The target is dynein light chain Tctex-type 1 from Spirurina.

Target sequence: MMSDTYPVENSASHLVPLSQEVQTISKEALDNIIGNSPYWHVTTNQWSQQAVETITTNLVKLNKPYKYIVTCVIMQTNTGAGLSVSSTCYWDKATDLSFTVRWENKAVVTIVNVFAVAI

Starting nanobody, numbered sequentially along the chain: QVQLVESGGGSVQAGGSLRLSCVASGDTSNIDIAGWFRQAPGKEREGVAALEVETGTTYYADSVKGRFTVSLDNAKNTVYLQMNSLKPEDTALYYCAAQVRTRDSSGYPKTKFYWGQGTQVTVSA

Backbone model:
Amino acid sequence: MMSDTYPVENSASHLVPLSQEVQTISKEALDNIIGNSPYWHVTTNQWSQQAVETITTNLVKLNKPYKYIVTCVIMQTNTGAGLSVSSTCYWDKATDLSFTVRWENKAVVTIVNVFAVAI
Amino acid sequence: QVQLVESGGGSVQAGGSLRLSCVASGDTSNIDIAGWFRQAPGKEREGVAALEVETGTTYYADSVKGRFTVSLDNAKNTVYLQMNSLKPEDTALYYCAAQVRTRDSSGYPKTKFYWGQGTQVTVSA
Repeated sequence: MMSDTYPVENSASHLVPLSQEVQTISKEALDNIIGNSPYWHVTTNQWSQQAVETITTNLVKLNKPYKYIVTCVIMQTNTGAGLSVSSTCYWDKATDLSFTVRWENKAVVTIVNVFAVAI
Repeated sequence: QVQLVESGGGSVQAGGSLRLSCVASGDTSNIDIAGWFRQAPGKEREGVAALEVETGTTYYADSVKGRFTVSLDNAKNTVYLQMNSLKPEDTALYYCAAQVRTRDSSGYPKTKFYWGQGTQVTVSA
């Protein structure tokens, strides 16, 4: 009876795709950190730092065999400026993944990029 | 869990001064930023001035720099906005605002934003 628990490492990843988990984790973090806040210039650096830390910590908790790189860009809406954000990676295309999550409220748009590099 | 009550609004002629006060009550120990927003009729609410409680660092909208001063009296849990050289464009409903940072049950950061009811400032030409 000493080891009746089963490792679920790959079983958890099989049930829920990483893309869905990245989206859920990122949107919940941004809902909590930014929510319906107005644009307040003094807070945007604080928000982006909290976002990358919270998202990374929750991704690590999935216990999947990846290293993660997380970036967060926050921009005030309604300025008329266009924003294009792109990212790519050149490594193992069969195993390494990247994701982009767009989140917004009336005051800001936020773009999170997650790179999952297979261990 | 935080209540904010503004006072000090009123009518003044251009060039005049007003001082707004905002008293915070409830669980005020976690307020990390306090300040002022304003909303003119038909416009979106905009930030006017902010103060970081821990450092005393202040921030101002470009339209009010040099005329408005935000300050804090920690002993009274009160944030002030001194408004000098008022212009008709400053006419708006002024709101006190506070950002509270806490942690959820898992230890992750959570931010809440609290608003006062607003106090009217009217500046006639």

Every structure and outcome here is computed, and none has been confirmed by experiment.

## Step 1

What would you expect I33→M/E52→Y to do to the nanobody's binding?

Prediction: Probably weaken it. In the parent, the best design so far, CDR1 residue I33 rests against target W40 and V42, while CDR2 residue E52 grazes V42. The variant cannot be placed reliably on the target, and neither substitution can be singled out.

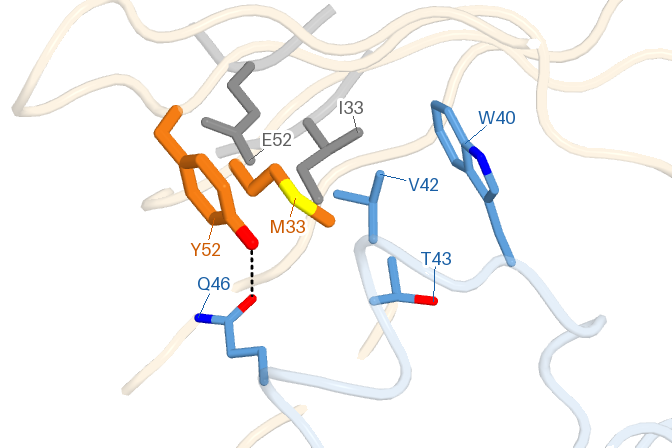
I33→M/E52→Y near target W40, V42, T43 and Q46, with old side chains gray, new ones orange and target residues blue. Dashes in these pictures mark polar contacts in a single prediction; some don't hold up in repeat predictions, and the text doesn't count them.

## Step 2

Which direction does predicted binding move with A97→S/F113→Y?

Prediction: Downward. In the parent's CDR3, A97 meets target W40, and F113 meets P38 and W40. Both substitutions add a hydroxyl, which may suit this nonpolar patch poorly, but the modelled complex is too uncertain to tell.

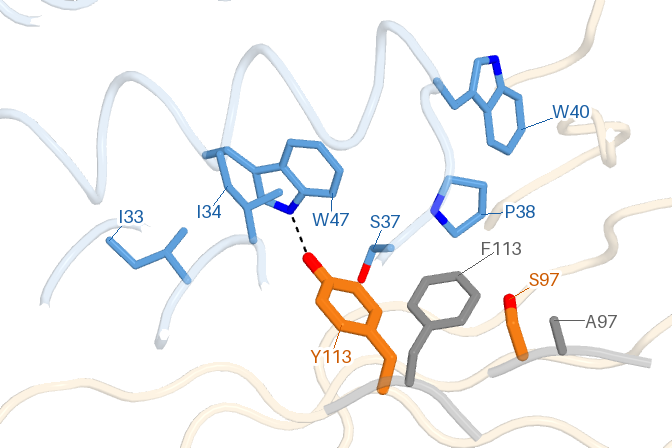
A97→S/F113→Y near target S37, P38 and W40.

## Step 3

Describe the change in predicted affinity resulting from Y108→N.

Prediction: It rises. CDR3 residue Y108 lies along target T57, N58 and K61, hydrogen-bonding to N58 and K61. Asparagine keeps the N58 bond and touches T54, which binder P109 now reaches too. The smaller side chain may let the loop settle closer to this helix. Y108→N joins the parent.

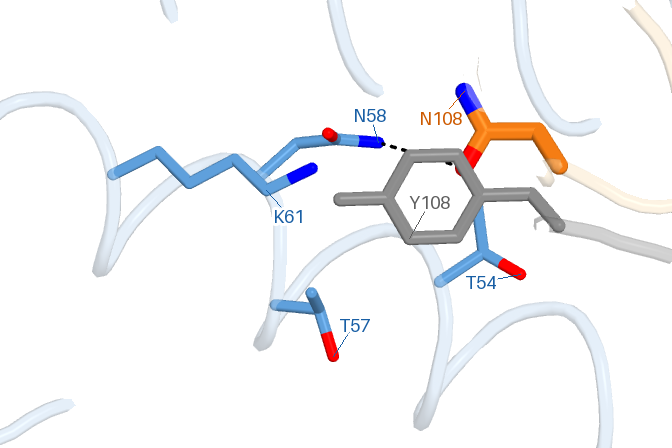
Y108→N beside target T54, T57, N58 and K61.

## Step 4

Classify the effect of E52→D on predicted binding as increased, decreased or unchanged.

Prediction: Essentially unchanged. Glutamate only brushes target V42, and the shorter aspartate makes no consistent contact, so there seems little to lose. The parent keeps E52.

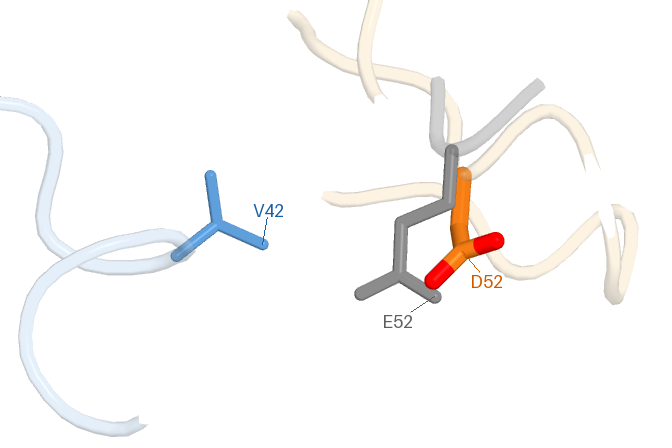
E52→D beside target V42.

## Step 5

What would you expect D104→F to do to binding, if anything?

Prediction: Probably weaken it. CDR3 residue D104 skims target N32, whereas phenylalanine finds no lasting partner, and binder N108 loses its contact with T54. The cost may come from a shift in the loop.

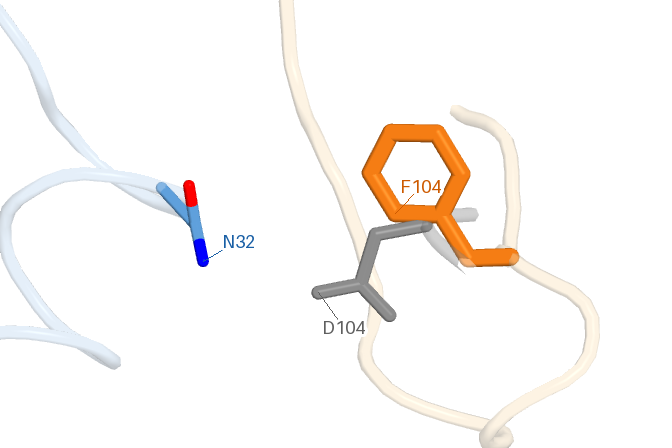
D104→F near target N32.

## Step 6

Which way does predicted binding move with A34→G/P109→R?

Prediction: Downward. CDR1 position 34 hardly meets target W40 with either residue. In CDR3, P109 nestles against target I33, Q50 and T54, while arginine retains only Q50. That lost fit is a plausible cause, though the added flexibility of glycine could also contribute.

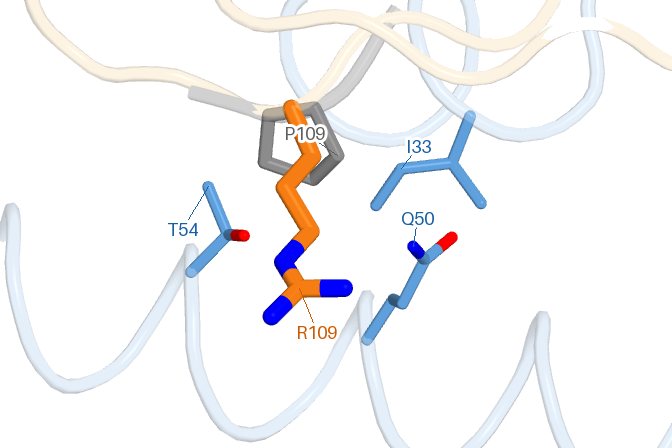
P109→R beside target I33, Q50 and T54.

## Step 7

Describe the change in predicted affinity when the binder takes I33→W.

Prediction: It falls. Isoleucine and tryptophan both contact target W40, V42 and T43, so the contacts do not explain the drop. The larger ring may simply fit the space less comfortably.

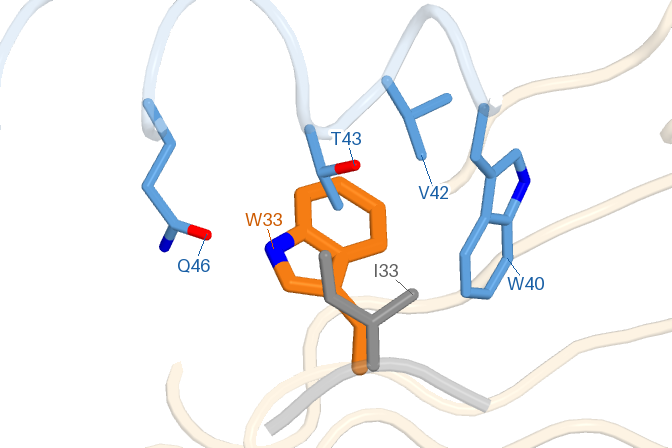
Binder I33→W among target W40, V42, T43 and Q46.

## Step 8

Does A34→V leave predicted binding increased, decreased or unchanged?

Prediction: About unchanged. Valine, like alanine, makes only glancing contact with target W40, so its extra bulk appears to add nothing useful. A34 stays.

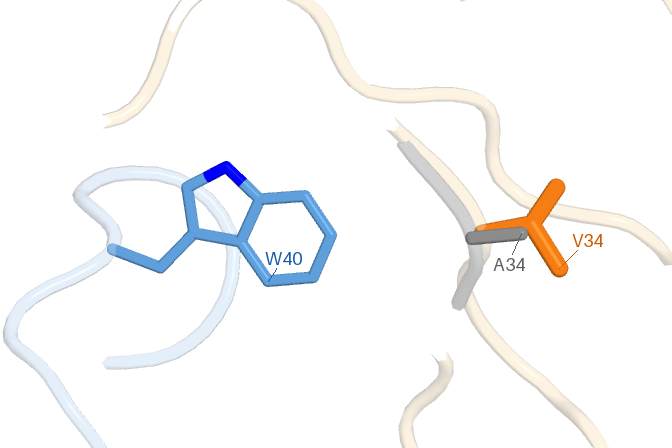
A34→V near target W40.

## Step 9

What would you expect P109→H to do to the strength of binding?

Prediction: Probably weaken it. Like arginine, histidine keeps target Q50 but gives up target I33 and T54, and a contact gained between binder A97 and target W40 does not compensate. Proline's compact ring likely both fits this spot and steadies the loop.

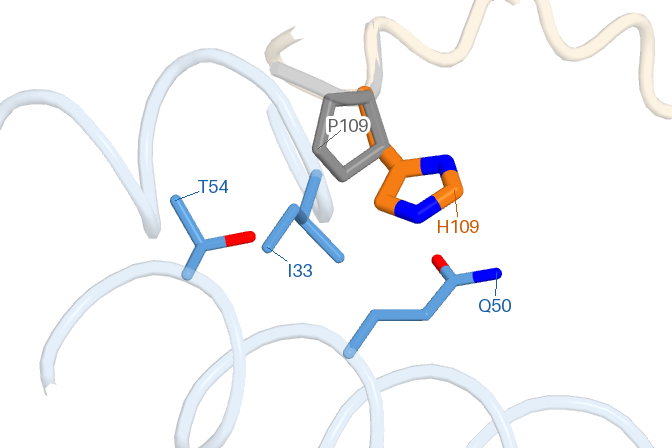
P109→H beside target I33, Q50 and T54.

## Step 10

Which direction does predicted binding move with E52→F?

Prediction: Nowhere; it stays roughly flat. Phenylalanine leans on target V42 more fully than glutamate does, but this nonpolar contact brings no clear benefit. The substitution is not kept.

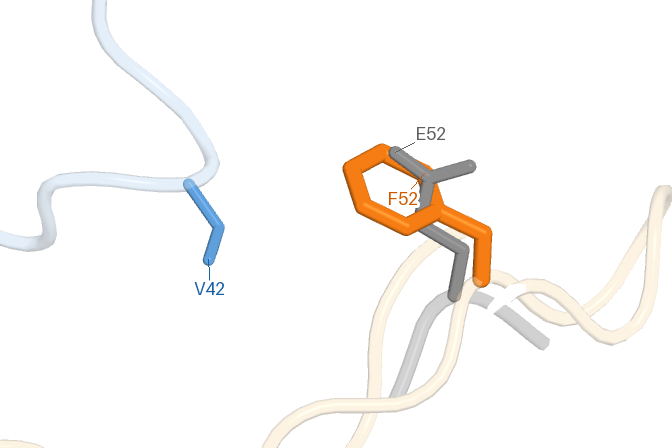
E52→F beside target V42.

## Step 11

Describe how predicted affinity responds to T111→W.

Prediction: It falls. CDR3 residue T111 pairs backbone to backbone with target N32 and hydrogen-bonds to the backbone of target I33. Tryptophan keeps the pairing but trades the I33 bond for packing against I33 and Q50.

Binder Q99 also loses its hydrogen bonds to Q46 and W47, and P109 loses touch with target I33. The bulky ring seems to unsettle its neighbors.

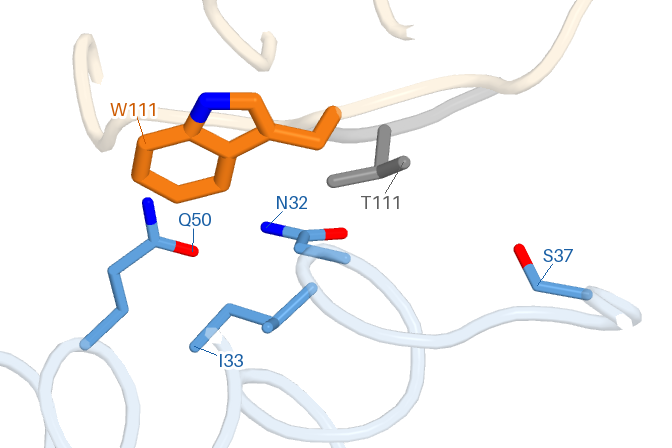
T111→W among target N32, I33, S37 and Q50.

## Step 12

Classify the effect of T111→N on predicted binding as increased, decreased or unchanged.

Prediction: Greatly increased. Asparagine preserves threonine's hydrogen bonds to the backbone of target N32 and I33 and adds a bond to Q50. Its amide can both donate and accept, and it appears long enough to bridge these helices without crowding them. T111→N joins the parent.

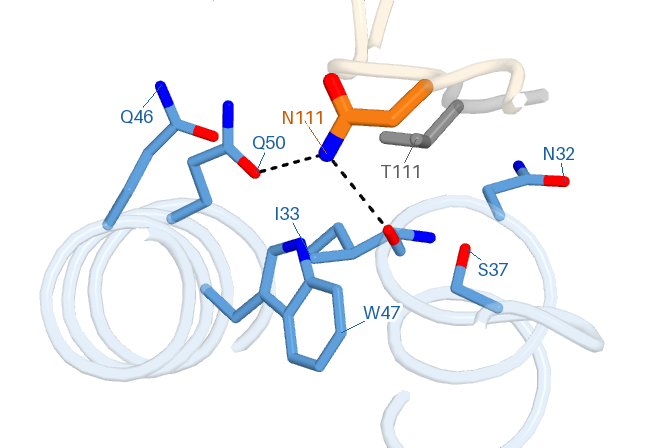
T111→N among target N32, I33, S37, Q46, W47 and Q50.

## Step 13

What would you expect Q99→R/F113→A to do to binding?

Prediction: Probably weaken it severely. In CDR3, Q99 hydrogen-bonds to target Q46 and W47, and F113 covers P38 and W40. Arginine replaces a neutral amide with a longer, charged group, while alanine removes the aromatic ring. No trustworthy binding arrangement emerges, and either change could be responsible.

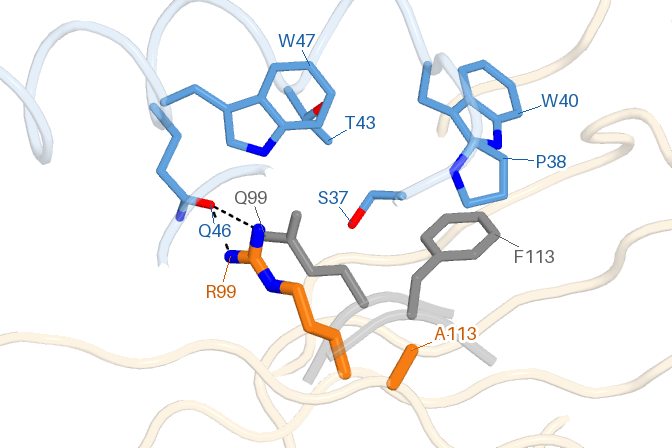
Q99→R/F113→A near target P38, W40, Q46 and W47.

## Step 14

Which way does predicted binding move with E52→I/Y59→L?

Prediction: It stays about level. Isoleucine makes fuller contact with target V42 than glutamate does. Also in CDR2, leucine keeps tyrosine's contact with V42 and adds target H41. This edge of the site appears tolerant, although opposing effects could cancel. Neither substitution is adopted here.

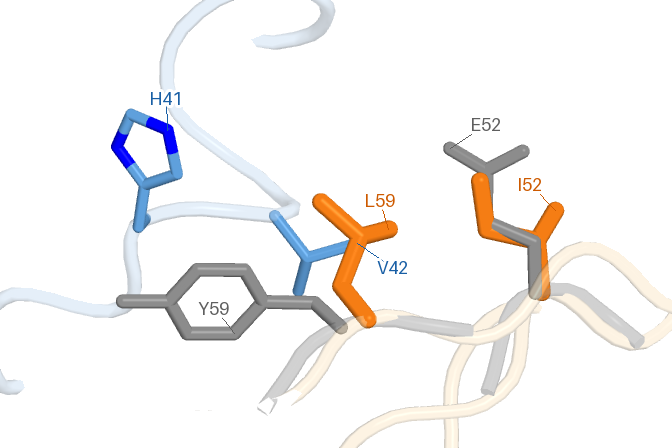
E52→I/Y59→L beside target H41 and V42.

## Step 15

Describe the change in predicted affinity that follows Q99→Y.

Prediction: It falls. Tyrosine still hydrogen-bonds to target W47 and now presses against T43, while binder N111 gains packing with target I33. Glutamine's bond to Q46 is gone, however, which suggests that the amide is worth more here than the added surface.

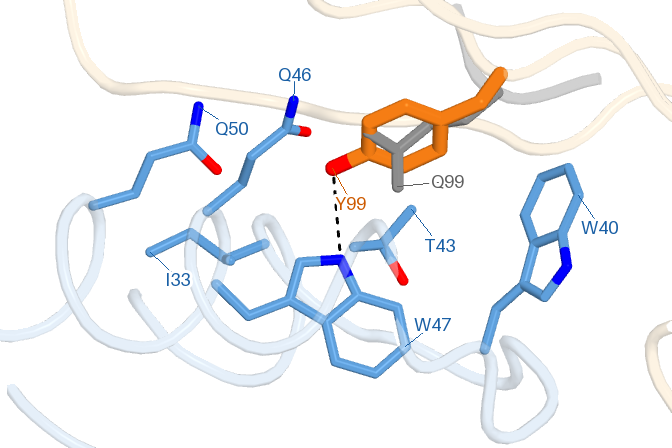
Q99→Y near target T43, Q46, W47 and Q50.

## Step 16

Does E52→I/R101→L leave predicted binding increased, decreased or unchanged?

Prediction: Increased. Isoleucine again sits against target V42, while CDR3 position 101 only grazes Q46 and Q50 as either arginine or leucine. Shedding charges at the rim may make it easier to bury, but R101→L is never tried alone, so the gain belongs to the pair. Both substitutions are kept.

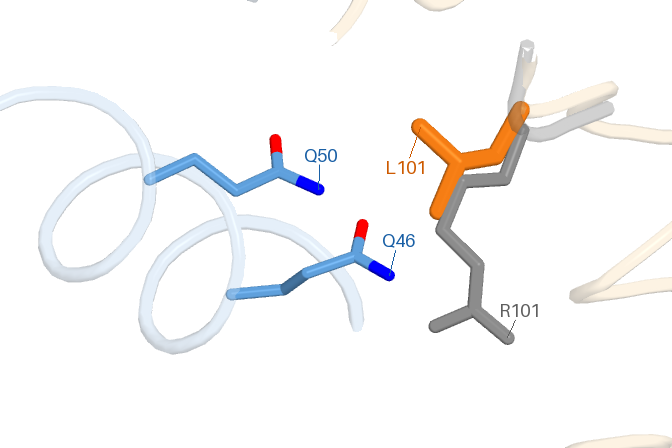
R101→L near target Q46 and Q50.

## What the target wants

The best design carries E52→I/R101→L/Y108→N/T111→N. It is predicted to bind far better than the starting nanobody, with a confidently modelled interface.

Final sequence: QVQLVESGGGSVQAGGSLRLSCVASGDTSNIDIAGWFRQAPGKEREGVAALIVETGTTYYADSVKGRFTVSLDNAKNTVYLQMNSLKPEDTALYYCAAQVLTRDSSGNPKNKFYWGQGTQVTVSA

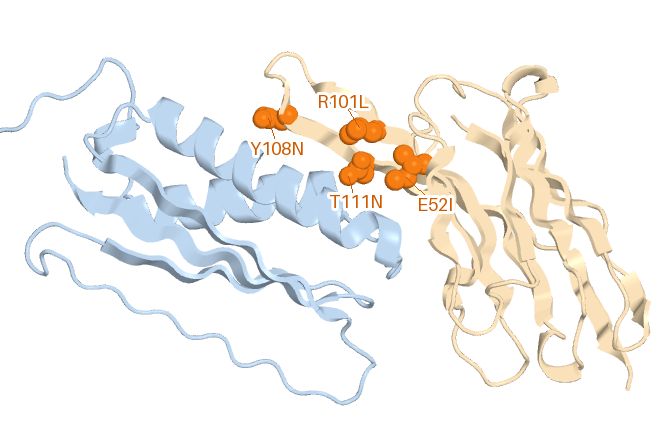
The whole final complex, with the target pale blue, the binder pale orange and side chains that differ from the start shown as orange spheres.

The predictions favor nonpolar cover over target P38, W40 and V42, supplied by binder I33, F37, A50, F113 and W115, with I52 and Y59 at the edge. Position 52 accepts varied side chains, and position 34 tolerates valine.

Along the target's helices, they favor neutral amides. Binder Q99 bonds to Q46 and W47, N108 to N58, and N111 to Q50 and the backbone of N32 and I33. Binder P109 fits against target I33, Q50 and T54, while binder D32 also bonds to Q46. Leucine at 101 is favored in combination with I52.

The predictions argue against bulky aromatics at binder positions 33, 99, 104 and 111, against tyrosine over asparagine at 108, and against replacing P109. Both paired substitutions involving F113 fare poorly, so its ring is safest left in place.